The target is an uncharacterized protein from the cobS 5' region of Sinorhizobium sp.: MSLTETIEKKLIEAFHPERLEVINESHQHTGHQPGFDGTGESHMRVRIVSSAFAGMSRVARHRAINDLLKPELDAGLHALAVEPAAPGEPTRW

The starting design is an 87-residue minibinder: QSEEEIKKIIREKIDLVISLVAKVDPFLADQLKVLKEDVEEAEVDEEEAKEALKFILEIGIESLKRLGTPKGRKVQKILERMLKELN

The predicted pose of the binder on its target:
Amino acid sequence: MSLTETIEKKLIEAFHPERLEVINESHQHTGHQPGFDGTGESHMRVRIVSSAFAGMSRVARHRAINDLLKPELDAGLHALAVEPAAPGEPTRW
Amino acid sequence: QSEEEIKKIIREKIDLVISLVAKVDPFLADQLKVLKEDVEEAEVDEEEAKEALKFILEIGIESLKRLGTPKGRKVQKILERMLKELN
């Protein structure tokens, strides 16, 4: 199972989102840092709408997602941009 | 210092963290900017603004540790000092 699929599965199980996109952005990071050649699954963007976030502060949403995905961050996921929202909140995406 | 002045100082520190990180890891800086913008969009109180700065520092420190470059370690140490002063 790919890293993207693993992240999707974990987010679905934890937050039961009504909208979820996990976007591999690794290709946007070429030529500027040793060890990142633009291939693989090192840089991810998560766009997620879940009622689970409705009672949470903005920082708490980001912390919850980062805590959930810490094993992936420790094992090769270098950057994780998270765009969480509750239903009815405006999104930039 | 009023609550609004304290929040402005915290925002300036968040901007400094992002600018330091951007010199060594532009994608990590973009990640931190996304978090900053989400928090700014909500009208957060002083306590949540401080928690945002704390979490931004924690993310930066852990990510720069994993990166392991000499420039990244220099920035990591600056962030560690900032986190210590916040606590």

The binder's second and third helices face a helical stretch of the target that includes Arg58, Val59, His62 and Arg63. The site extends over the target's strands at His43 and Leu80 to its loops at His29, Gln33 and His78. All structures and outcomes here are computed rather than measured. Each variant is compared with the baseline, the best design so far.

Does the E48L and R66F variant improve on the starting design?

No, predicted binding declines. Binder Leu48 cannot make glutamate's hydrogen bonds to the backbone of target Arg58 and Val59. Binder Phe66 gives up a salt bridge to target Asp74 and a hydrogen bond to Leu73. Either change could be responsible.

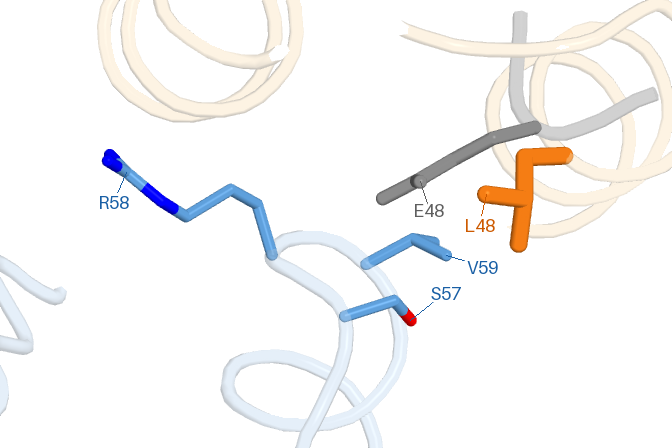
E48L beside target Ser57, Arg58 and Val59, with the old side chain gray, the new one orange and the target blue. These views use one predicted model apiece and draw its polar contacts as dashes; a bond that most other predictions lack is treated as absent in the text.

Is the F27P variant expected to keep, gain or lose binding?

It is expected to gain binding, and becomes the baseline. Binder Pro27 retains phenylalanine's contacts with target His29 and His43 and adds His32. Proline is often comfortable at the start of a helix, and its compact ring may fit better among these histidines.

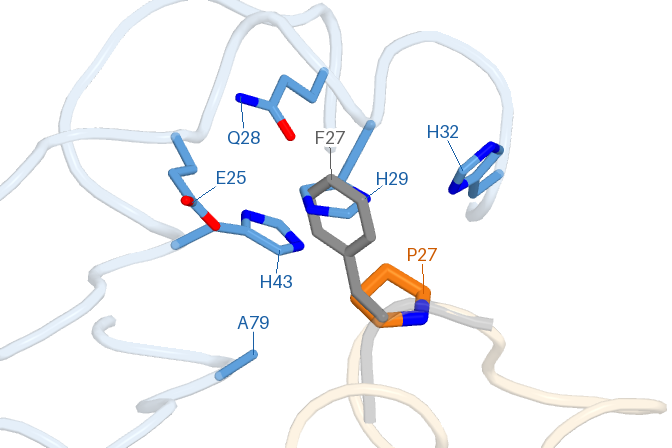
F27P among target His29, His32 and His43.

Could D30H boost binding?

No, modelled binding stays about level, so the baseline stands. Binder Asp30 has no steady partner, whereas histidine hydrogen-bonds to target Arg45. The loss of binder Glu37's salt bridge to target Arg92 may offset this.

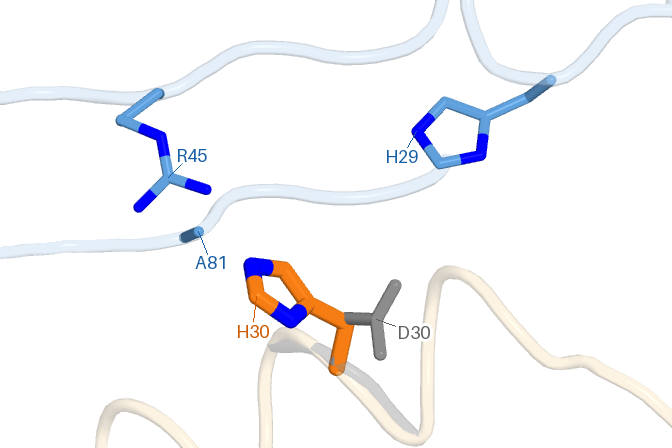
D30H near target His29, Arg45 and Ala81.

Do D38E and F55D improve on the baseline?

No, predicted binding falls sharply. Binder Glu38 keeps the salt bridge to target Arg58 but loses the hydrogen bond to His62. Binder Asp55 pairs with target Arg63 but gives up phenylalanine's contacts with His62 and Asn66. Both changes thus withdraw from target His62, and the new charge pair seems a poor exchange.

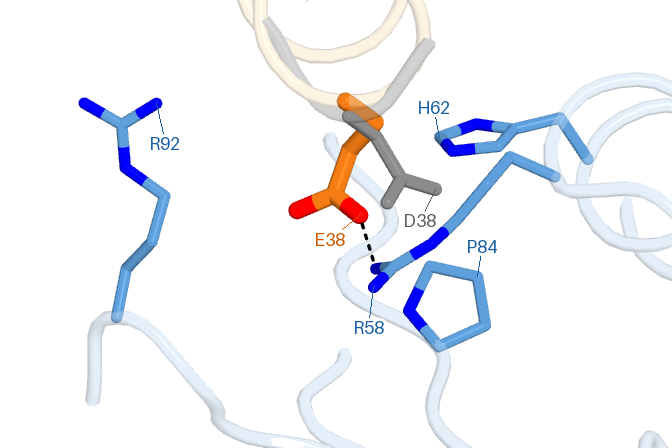
D38E beside target Arg58 and His62.

Would a variant with P26L, Q31F, V34Y and T69H keep, gain or lose binding?

It is predicted to lose a great deal. Binder Tyr34 gains hydrogen bonds to target Val82 and Arg92, binder His69 meets target Pro34, and binder Leu26 finds no steady partner. However, binder Phe31 loses glutamine's hydrogen bond to target Leu80, and polar links to target His78 and from binder Glu37 disappear. The added bulk may unsettle the fit, though no single change can be blamed.

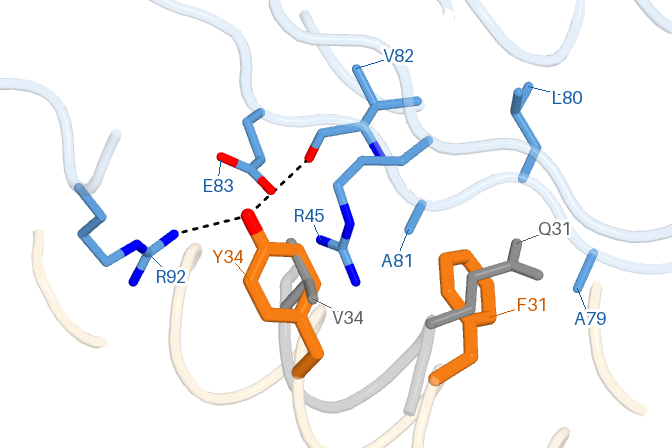
V34Y and Q31F along target Leu80 to Glu83, with Arg92.

Could D25N with P27Y strengthen binding?

No, the pair is expected to reduce it. Binder Asn25 loses aspartate's hydrogen bond to target His78. Binder Tyr27 still touches target His43 but trades His29 and His32 for His27. Salt bridges to target Arg92 also vanish, so the cost may be spread across the site.

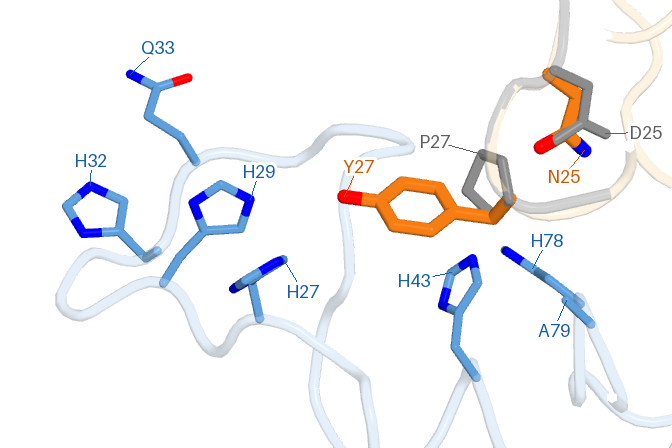
P27Y and D25N near target His27, His43 and His78.

Does combining Q31A, K54E, F55L and L67I improve on the baseline?

Yes, predicted binding improves, and all four carry forward. Binder Leu55 keeps contact with target Val59, His62 and Arg63, while binder Glu54 brings a complementary charge just within reach of that arginine. Binder Ala31 rests against target Ala81, giving up the bond to Leu80, and binder Ile67 stays against target His78. Smaller side chains at 31 and 55 may let the helices settle better, but their effects are not isolated.

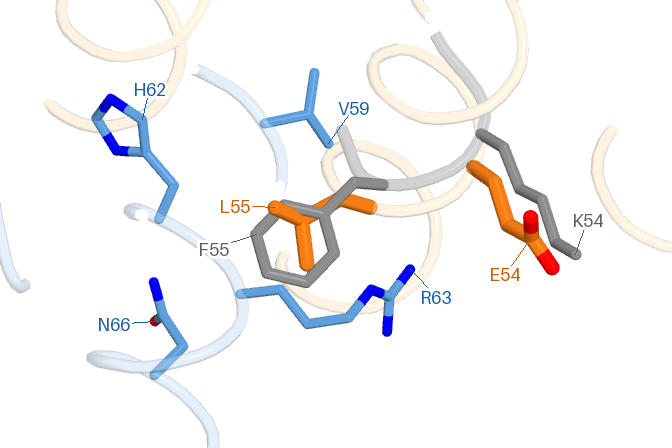
F55L and K54E facing target Val59, His62, Arg63 and Asn66.

Is E51D expected to keep, gain or lose binding?

It is expected to keep about the same binding, and is not adopted. Binder Glu51 only grazes target Val59 and Arg63. The shorter aspartate sits against that valine with the same charge, apparently to little effect.

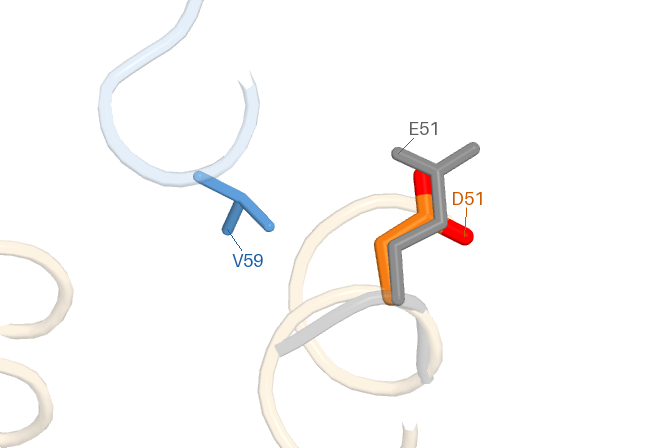
E51D beside target Val59.

Could R66L boost binding?

No, computed binding stays roughly level, and arginine remains. Binder Leu66 touches target Asp74 but loses the salt bridge there and the hydrogen bond to Leu73. It also removes a positive charge near target Lys70, which may compensate.

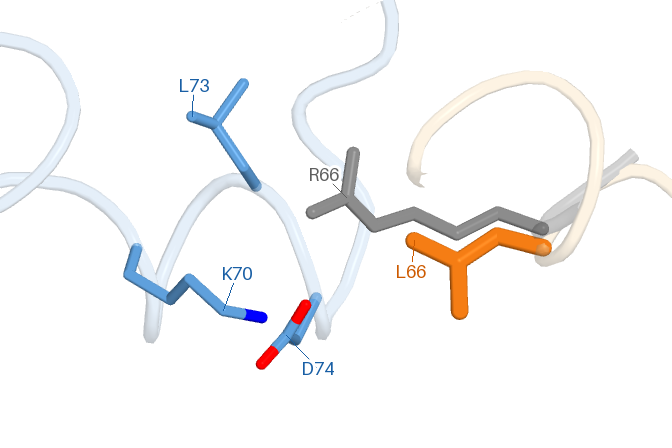
R66L near target Lys70, Leu73 and Asp74.

Does the I59W variant bind better than the baseline?

No, predicted binding declines. Binder Trp59 keeps isoleucine's contact with target Asn66 and reaches Leu80, but the binder loses backbone hydrogen bonds to target Gln33 and Arg58, and its Ala31 leaves target Ala81. The large ring may wedge the surfaces apart.

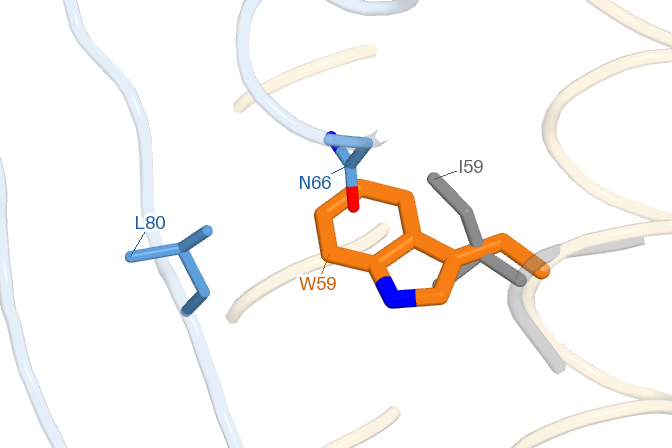
I59W beside target Asn66 and Leu80.

Would K23E with D25S keep, gain or lose binding?

A slight gain is predicted, making this the baseline. Binder Ser25 hydrogen-bonds to target Gln33 as well as His78, while binder Val24 loses its backbone bond to that glutamine. Binder position 23 has no steady contact before or after, so serine looks the likelier contributor, though a longer-range charge effect is possible.

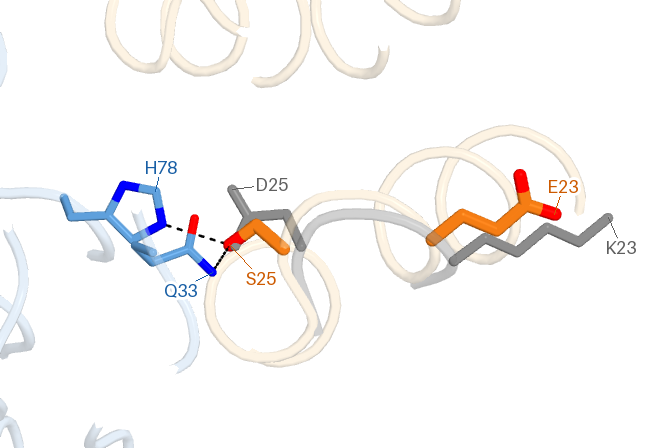
D25S and K23E with target Gln33 and His78.

Could E58W and R66W together strengthen binding?

No, they are predicted to reduce it slightly. The tryptophans lie against the target from Lys70 to His78, and binder Trp66 keeps the hydrogen bond to target Leu73. The new contacts apparently fall just short of repaying the lost salt bridges to target Arg63 and Asp74.

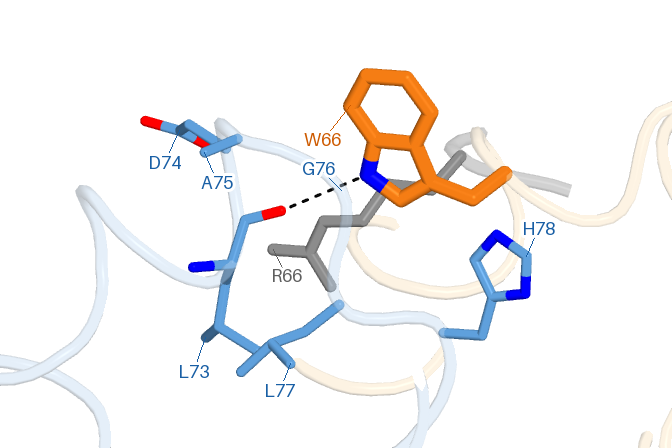
R66W along target Leu73 to His78, with the old binder laid onto the new pose.

Do E51I and I59L improve on the baseline?

No, predicted binding is on a par, and neither is kept. Binder Ile51 leans on target Val59, and binder Leu59 preserves the contact with target Asn66. A new salt bridge to target Arg45 may balance the hydrogen bonds that binder Glu48 loses.

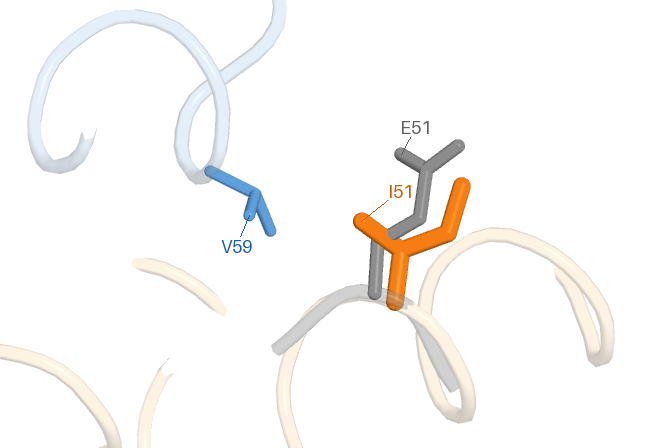
E51I beside target Val59.

Is a variant with P27Y, V39I, L55F and T69Y expected to keep, gain or lose binding?

It is expected to lose binding. Both tyrosines reach target Phe36, binder Ile39 adds contact with target Arg58, and binder Phe55 trades target Val59 for Asn66. Meanwhile, binder Asp38 loses its backbone hydrogen bond to target Arg58, and binder Glu41 its salt bridge there. The larger side chains may together disturb that anchor.

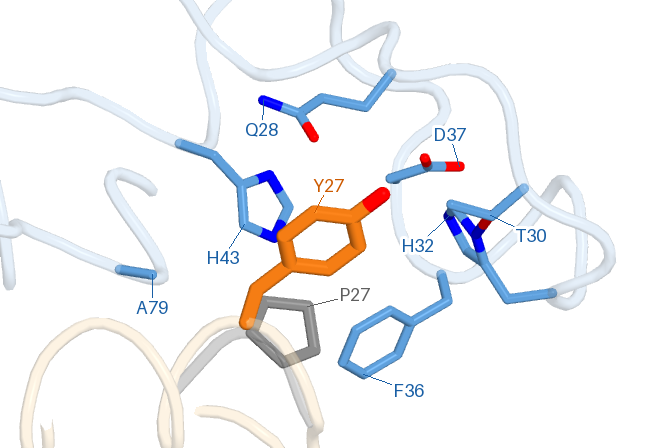
P27Y among target Gln28, His32, Phe36 and His43.

Which design comes out best overall?

It carries K23E, D25S, F27P, Q31A, K54E, F55L and L67I, and is predicted to bind far better than the start: QSEEEIKKIIREKIDLVISLVAEVSPPLADALKVLKEDVEEAEVDEEEAKEALELILEIGIESLKRIGTPKGRKVQKILERMLKELN

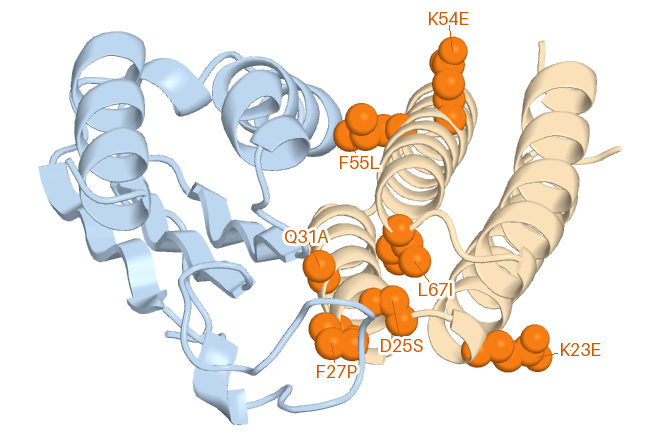
The final complex, with the target pale blue, the binder pale orange and changed side chains as orange spheres.

What does this target want from a binder?

The predictions favor acidic side chains facing the target's helical arginines. Binder Asp38 and Glu41 pair with target Arg58, and binder Glu58 with target Arg63. Binder Asp38 also hydrogen-bonds to target His62, and binder Glu48 to target Ser57 and the adjoining backbone. Among them, the binder's medium-sized hydrophobic Leu35, Val39, Leu55 and Ile59 cover target Val59, His62 and Asn66.

Toward the strands and loops, compact residues are favored: binder Pro27 among the target's histidines, binder Ala31 and Val34 over target Ala81, and a small hydrogen-bonding residue at binder position 25 for target Gln33 and His78. Binder positions 51 and 66 tolerate some variety.

The predictions argue against tryptophan at binder position 59 and, from combined changes only, against large rings at 27, 31 and 34 or giving up contact with target His62. Extra contacts tend not to help when they displace existing polar anchors.